Fitting a minibinder to a nucleotidyl transferase domain

How can a small protein cover a greasy patch while satisfying the charges around it? Burying hydrocarbon is generally favorable, but taking water away from a charge is costly unless a partner replaces it. Our target, a polymerase nucleotidyl transferase domain-containing protein, poses this problem across helices, strands and loops.

The target sequence: MGKTKTALDKEQVVRRTVERLREKIRVQEVILFGSRARGEGDEWSDLDLAVISPDFARMSHRRVMDLLVDVALAVDSSVEIRPYTPQDLKEARPTNFLGHIVAEGKVVYKDGRFRLAVRRSDRYEPAGR

The starting minibinder, 93 residues long: MIEIEIREVDPDEVPDFSEKPKPKLLPDGWYQIFVSYAVVTKDKKKVWRAAVVNVKAEDVFAFFKNRKAVLQKKKGLKVVSVNIYGDFDIEEQ

The two are predicted to dock like this:
């Protein structure tokens, strides 16, 4: 019981983040990208997500910021969301940040589907208790 | 250590996403970028801030990768979100 919830899975954080965002905006794609660990052993401090949404193009900076902060506070304060539009994705190049994110990151959500490596859900093996 | 200069600005001075501003290269090889970031006080109130950050061109991707840690160290506050407006073109090598 207690040991099985020693830490919130990064996959669960990603899922909760997308679900909260989808309450307010269309989420086209989410890319998890690595940041260096904040000091060795600090696994909670950097979960970086690039979120692609067409709705960001029609939102003021204040509305975007309020949404992203509300999501991070609701899910996990170590989540950092970088908002992008689909046009930004079309313009991604090896020489800009989104280009690096695309090249080095991992698509974890696209077209309404999560693309997470789950620790168990890919293998259905019910066991008696 | 990433050196930055930071100046708080009125949030209404930050370009909207639809305007697609690009970071501005300044004299002496610094980039001027717009950021917004949120801090959480110990009583769990969020404080939203907007700023202009100047960072040396050779450090801009390092700043991007470490943006939350850099801002936390500079401001002395818990930073929960950092948005950097626009994108950067690294000079071709």
């Amino acid at each position: 019981m207690g040991k099985t919830k020693t830490a919130l899975d990064k996959e669960q954080v990603v899922r909760r983040t997308v679900e909260r965002l989808r309450e307010k905006i269309r989420v086209q794609e989410v890319i998890l990208f690595g940041s260096r660990a904040r000091g060795e052993g600090d696994e909670w401090s950097d979960l970086d997500l690039a979120v692609i949404s067409p709705d960001f193009a029609r939102m003021s900076h204040r509305r975007v910021m309020d949404l992203l902060v509300d999501v991070a506070l609701a899910v996990d304060s170590s989540v950092e969301i970088r908002p992008y539009t689909p046009q930004d994705l079309k313009e991604a190049r090896p020489t800009n940040f989104l280009g690096h994110i695309v090249a080095e990151g991992k698509v974890v959500y696209k077209d309404g589907r999560f693309r997470l490596a789950v620790r168990r859900s890919d293998r259905y093996e019910p066991a008696g208790r | 250590m990433i050196e930055i200069e930071i100046r708080e600005v009125d949030p209404d001075e930050v370009p909207d996403f639809s305007e697609k501003p690009k970071p501005k290269l300044l004299p002496d090889g610094w980039y001027q970028i717009f950021v917004s970031y949120a801090v959480v006080t110990k009583d769990k109130k969020k404080v939203w801030r907007a700023a202009v950050v100047n960072v040396k061109a050779e450090d801009v991707f390092a700043f991007f990768k470490n943006r939350k840690a850099v801002l936390q160290k500079k401001k002395g506050l818990k930073v929960v979100s950092v948005n950097i407006y626009g994108d950067f073109d690294i000079e071709e090598q």

Every structure and outcome here is computed, and none has been confirmed by experiment. Each variant swaps binder residues in the template, meaning the best design so far, and only an improvement is carried forward.

Problem: Which direction does predicted binding move with F61I?

Solution: Nowhere; it stays about flat. F61, in the binder's second helix, rests against target F97 and H100. Isoleucine keeps the greasiness without the ring, but this variant cannot be placed reliably, so its contacts are unknown.

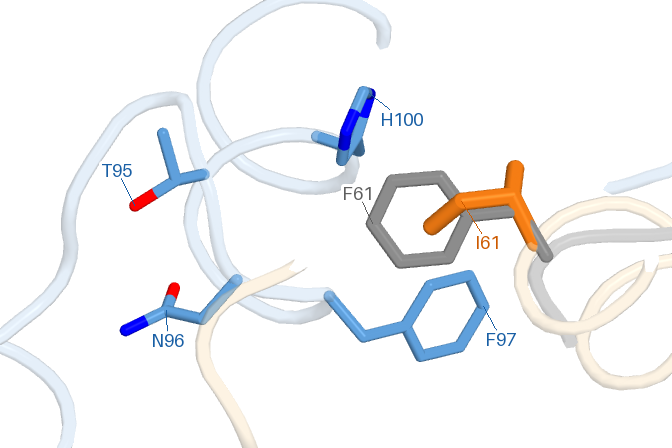
F61I beside target F97 and H100, with the old side chain gray, the new one orange and target residues blue. Dashes in these pictures mark polar contacts in a single prediction; the text counts only contacts that most of the models share.

Problem: Is the D89E variant expected to bind less or more avidly than the template?

Solution: About equally avidly. The longer acid keeps this binder loop's salt bridge to target R93 and adds a hydrogen bond to target T95, without evident benefit.

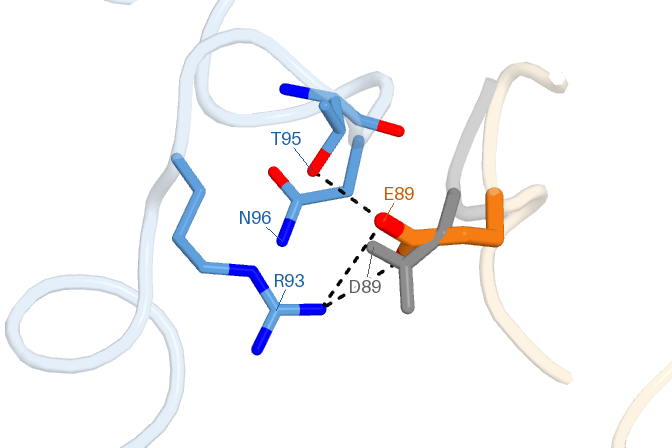
D89E with target R93, T95 and N96.

Problem: How does a variant with Y37I and F64M fare against the template?

Solution: It fares better in the prediction and becomes the template. Binder strand position 37 only grazes target M65 either way. In the second helix, F64 lies against target R82 and F97; flexible methionine keeps the F97 contact and makes a backbone hydrogen bond to R82. Binder K65 gains the same pair of contacts, and binder D87 meets target Y84. The helix may settle more comfortably, though neither swap is tested alone.

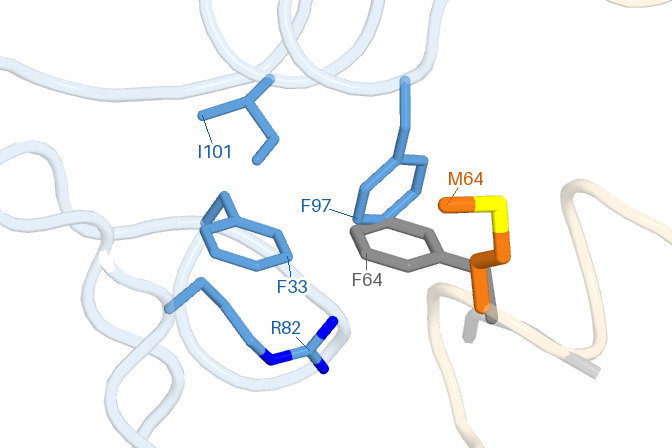
F64M among target F33, R82, F97 and I101.

Problem: Do P15E and K65E together affect predicted binding?

Solution: They seem to: it improves, and both join the template. In the binder's first helix, E15 forms a salt bridge to target R62 where proline had no lasting partner. Binder E65 retains lysine's contacts with target R82 and F97, and also touches target G34, hydrogen bonds to the S35 backbone and pairs with R38. Both acids find arginines, so either could explain the gain.

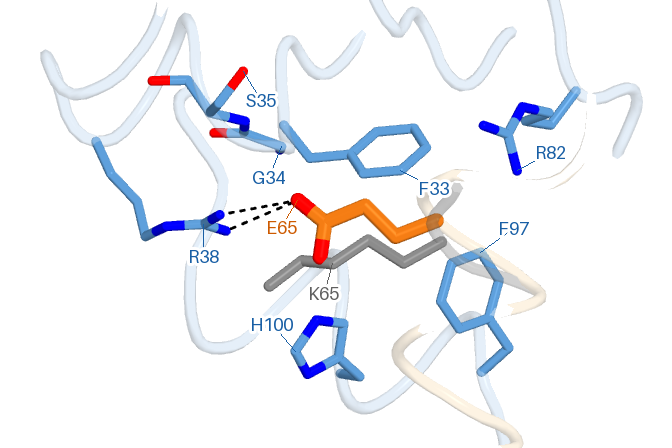
K65E with target G34, S35, R38, R82 and F97.

Problem: What's the likely effect of F61H?

Solution: A large loss in predicted binding. Phenylalanine nestles against target N96, F97 and H100, whereas histidine holds no stable contact, and binder E65 lets go of target G34, R82 and F97. A more polar ring apparently suits this patch poorly.

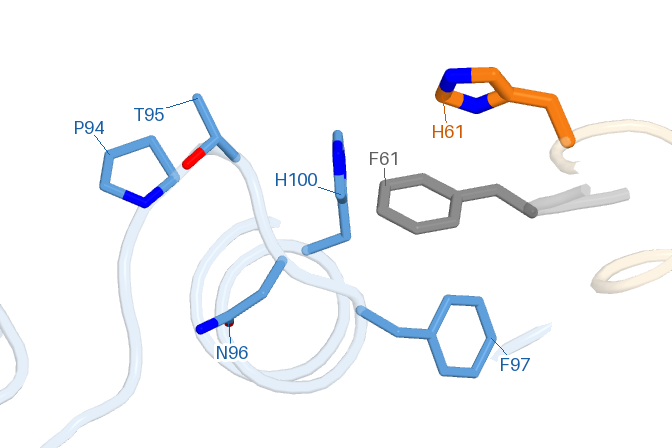
F61H near target N96, F97 and H100.

Problem: Would S36F make the binder better?

Solution: Probably not; the prediction looks unchanged. This binder strand position trades a hydrogen bond to target H61 for packing against H61 and M65, perhaps an even exchange. Serine stays.

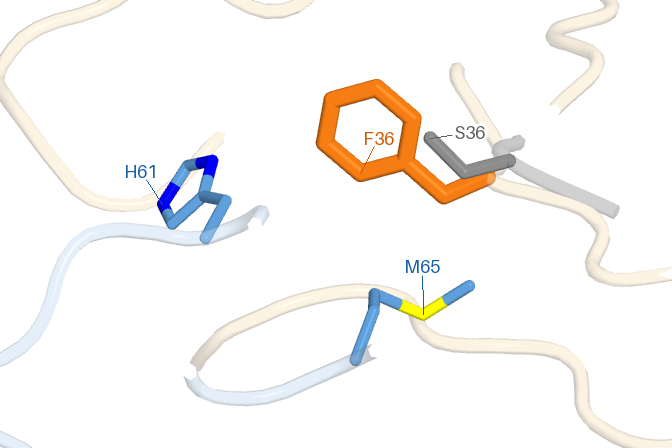
S36F beside target H61 and M65.

Problem: Which way does computed binding move with D89V?

Solution: Downward. Aspartate pairs with target R93 and hydrogen bonds to T95, while valine can do neither and merely brushes T95. Binder M64 and E65 also lose their backbone bonds to target R82. New contacts, from binder A38 to target V69 and binder K68 to target E80, evidently fail to compensate.

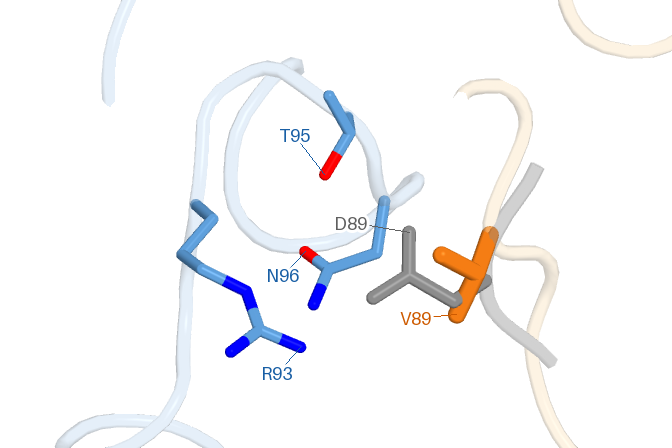
D89V with target R93, T95 and N96.

Problem: With F61W and M64F, should we expect the variant to bind less or more avidly?

Solution: Less avidly, as modelled. Tryptophan still reaches target F97 and H100 but misses N96. The restored binder F64 loses methionine's hold on target R82 and F97, and binder E65 slips off target G34 and F97. Two bulkier residues may fit awkwardly in one helix, but we cannot divide the blame.

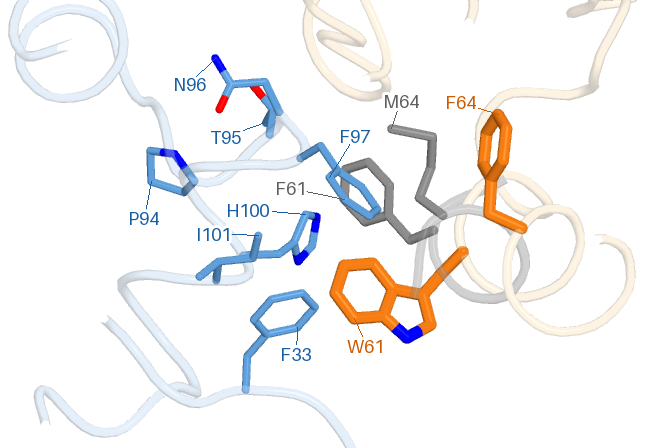
F61W and M64F with target F33, N96, F97 and H100.

Problem: How does the K46H and D87N variant fare?

Solution: It is predicted to fare worse. On a binder strand, histidine keeps lysine's contact with target V69 but forfeits salt bridges to target D66 and D70. In the binder loop, N87 removes a repulsion with target D88, touches target Y84 and N96, and bonds to the L98 backbone. Meanwhile binder E65 loses target R82 and F97, and binder D89 loses target R93. The losses plausibly outweigh the relief.

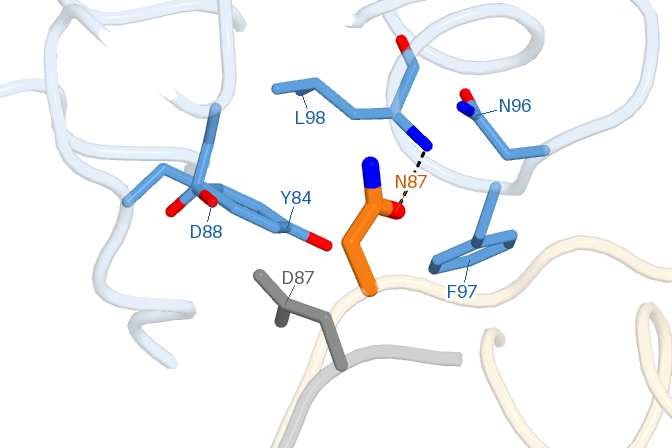
D87N among target Y84, D88, N96 and L98.

Problem: Do W48R and E65N affect how the binder holds the target?

Solution: They seem to: predicted binding weakens sharply. In the template, strand residue W48 covers target R62, M65 and D66, and binder E65 pairs with target R38. Arginine could repel target R62, and asparagine cannot form a salt bridge, but without a trustworthy pose both explanations are conjecture.

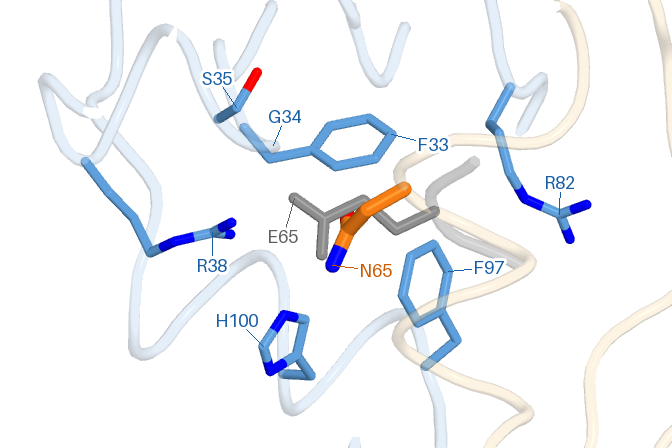
E65N near target G34, S35, R38 and R82.

Problem: What is N83L likely to do?

Solution: It brings a gain in predicted binding and enters the template. Asparagine on this binder strand touches target H61 and M65; leucine also reaches target V64 and P83. Hydrocarbon probably suits this largely nonpolar patch better than an amide, even though binder K46 and W48 lose touch with target D66.

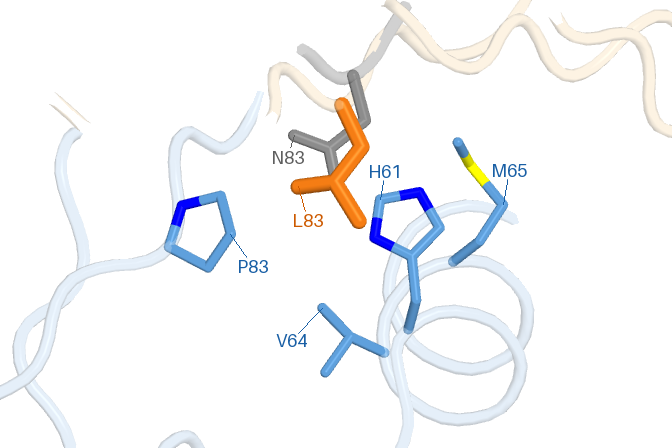
N83L among target H61, V64, M65 and P83.

Problem: Would F17P with I37S improve the binder?

Solution: Probably not; the computed result is about level. Binder loop position 17 gives up its contact with target H61, and binder position 37 still only skims target M65. Neither contact seems to bear much weight here.

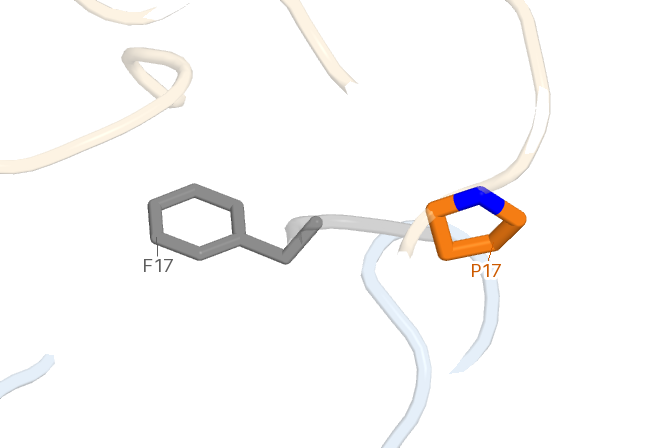
F17P, with the old binder laid onto the new pose and no target residue close enough to draw.

Problem: In which direction does F88P send predicted binding?

Solution: Steeply downward. Binder F88 hardly touches target T95 and N96, so its contacts do not explain the drop, and the variant's pose is uncertain. Proline restricts the backbone and lacks an amide hydrogen, which may disrupt this loop.

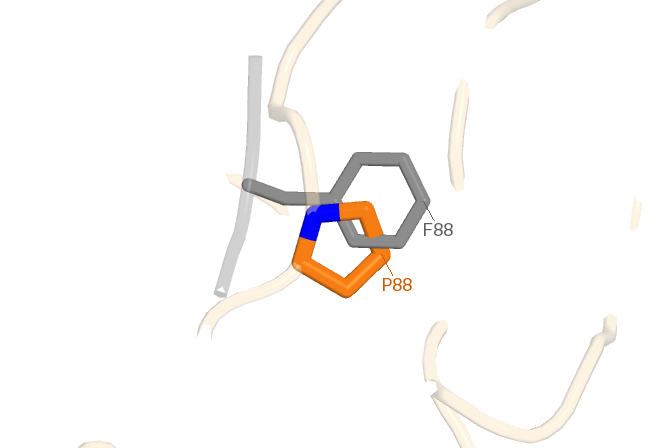
F88P, with no target residue near enough to draw.

Problem: Is the F61L variant predicted to bind less or more avidly than the template?

Solution: Less avidly. Leucine keeps target F97 and H100 but loses N96, and binder D89 no longer leans on target T95. The flat ring may fit best, although isoleucine's neutral result in an earlier template warns against calling it essential.

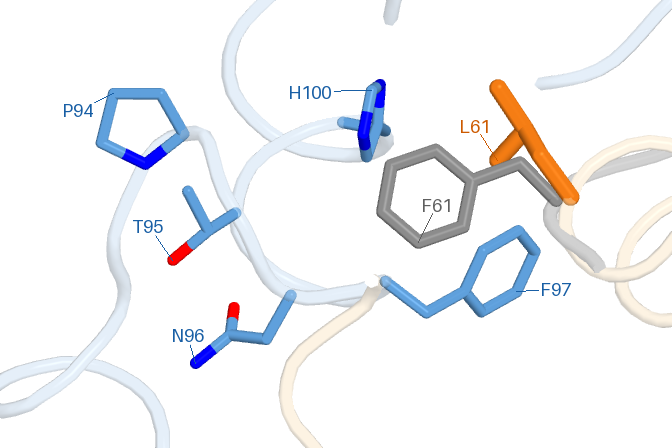
F61L beside target T95, N96, F97 and H100.

Problem: How does the F88I variant compare with the template?

Solution: It fares better computationally, and we keep it. Glancing contacts with target T95 and N96 give way to a hydrogen bond between the backbones of binder I88 and target F97. Binder D89 also meets target N96, and binder E91 meets target T95. Isoleucine favors an extended backbone, so it may shape the loop in a way proline cannot.

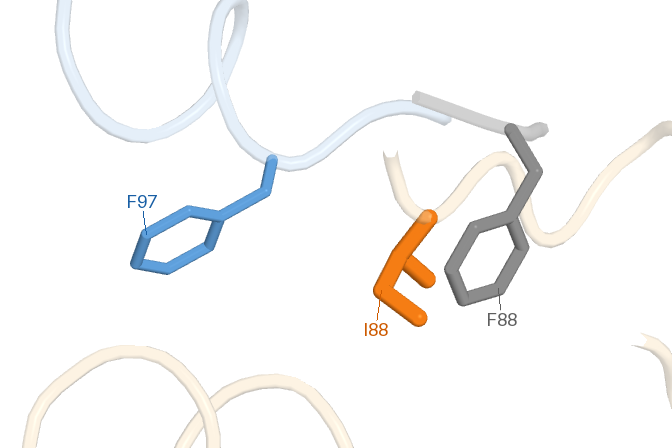
F88I beside target F97.

Problem: Does I37Y, which restores the starting residue, affect predicted binding?

Solution: It seems to: binding improves in the model, and tyrosine returns to the template. Isoleucine has no lasting contact here, and tyrosine only grazes target M65, which explains little. Binder F61 newly reaches target T95, suggesting an indirect effect.

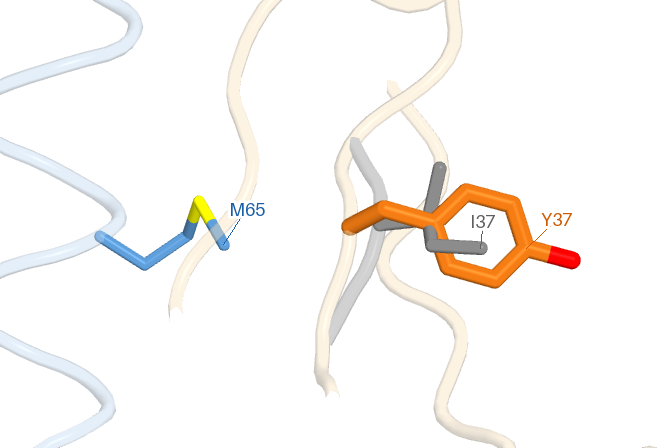
I37Y near target M65.

Problem: What's the likely effect of S36K?

Solution: A large loss in computed binding. Serine's hydrogen bond to target H61 disappears, and lysine scarcely reaches target M65. Binder W48, F61 and V80 lose target R62, T95 and L73, respectively. Since bulky phenylalanine is tolerated here in an earlier template, unpaired charge is a likelier culprit than size.

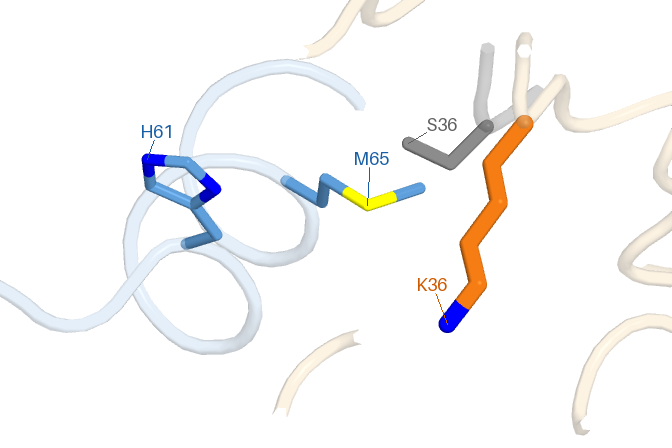
S36K with target H61 and M65.

Problem: Would S81K make a better binder?

Solution: Probably not; the prediction looks far worse. This binder strand serine lightly touches target M65, L68 and V69. Lysine lies against target V69 and pairs with target E80, but binder F61 loses target T95 and binder V80 loses target V69. The contacts alone hardly explain so large a drop; crowding a charged residue onto a greasy surface may cost more than its salt bridge repays.

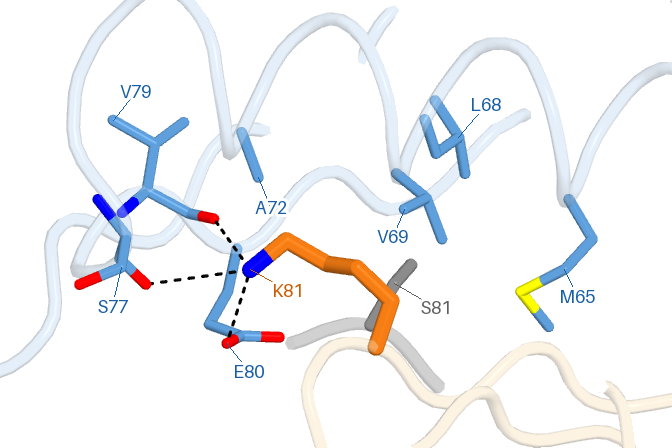
S81K among target M65, L68, V69 and E80.

Problem: Which way does predicted binding move when S36K comes with V40I?

Solution: Downward. Lysine now rests on target M65, but the hydrogen bond to target H61 is again missing, as is binder F61's contact with target T95. Binder strand position 40 only brushes target L73 either way. The loss is milder than with S36K alone, perhaps because V40I indirectly lets binder W48 reach target V69, and binder E65 and D87 bond to the target backbone.

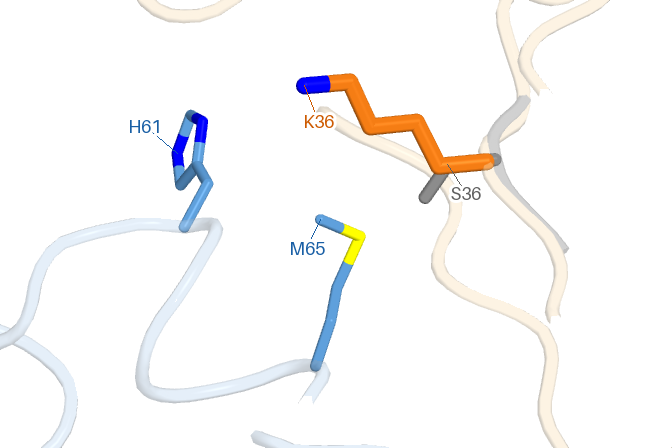
S36K beside target H61 and M65.

The best design overall is the template left by I37Y. It differs from the start by P15E, F64M, K65E, N83L and F88I, and is predicted to bind far better.

Its sequence: MIEIEIREVDPDEVEDFSEKPKPKLLPDGWYQIFVSYAVVTKDKKKVWRAAVVNVKAEDVFAFMENRKAVLQKKKGLKVVSVLIYGDIDIEEQ

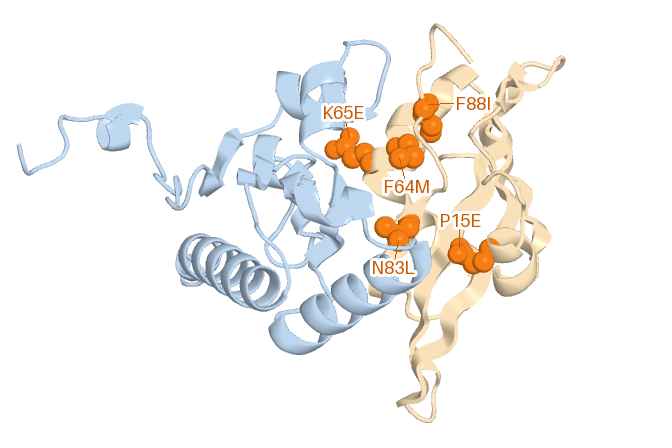
The whole final complex, with the target pale blue, the binder pale orange and side chains that differ from the start as orange spheres.

What, then, does this target want? The predictions favor hydrophobic cover in two places. Around target F97, they favor phenylalanine at binder position 61 and probably methionine at 64. Around target M65, they favor leucine at binder position 83, alongside the retained W48. Nearby, binder position 36 accepts serine or phenylalanine, and small, neutral serine suits 81.

Around these patches, the predictions favor matched charges: binder E65 for target R38, an acid at binder 89 for target R93, and binder K46 for target D70, although the evidence at 65 and 46 comes from paired swaps. Binder E15 is less certain, since its salt bridge does not persist in the final complex. Binder I88, whose backbone bond also does not persist, and Y37 may help mainly by shaping the binder.

The predictions disfavor lysine at binder positions 36 and 81, histidine or leucine at 61, proline at 88 and valine at 89. Above all, they favor keeping the greasy patches covered and extra charge away from them.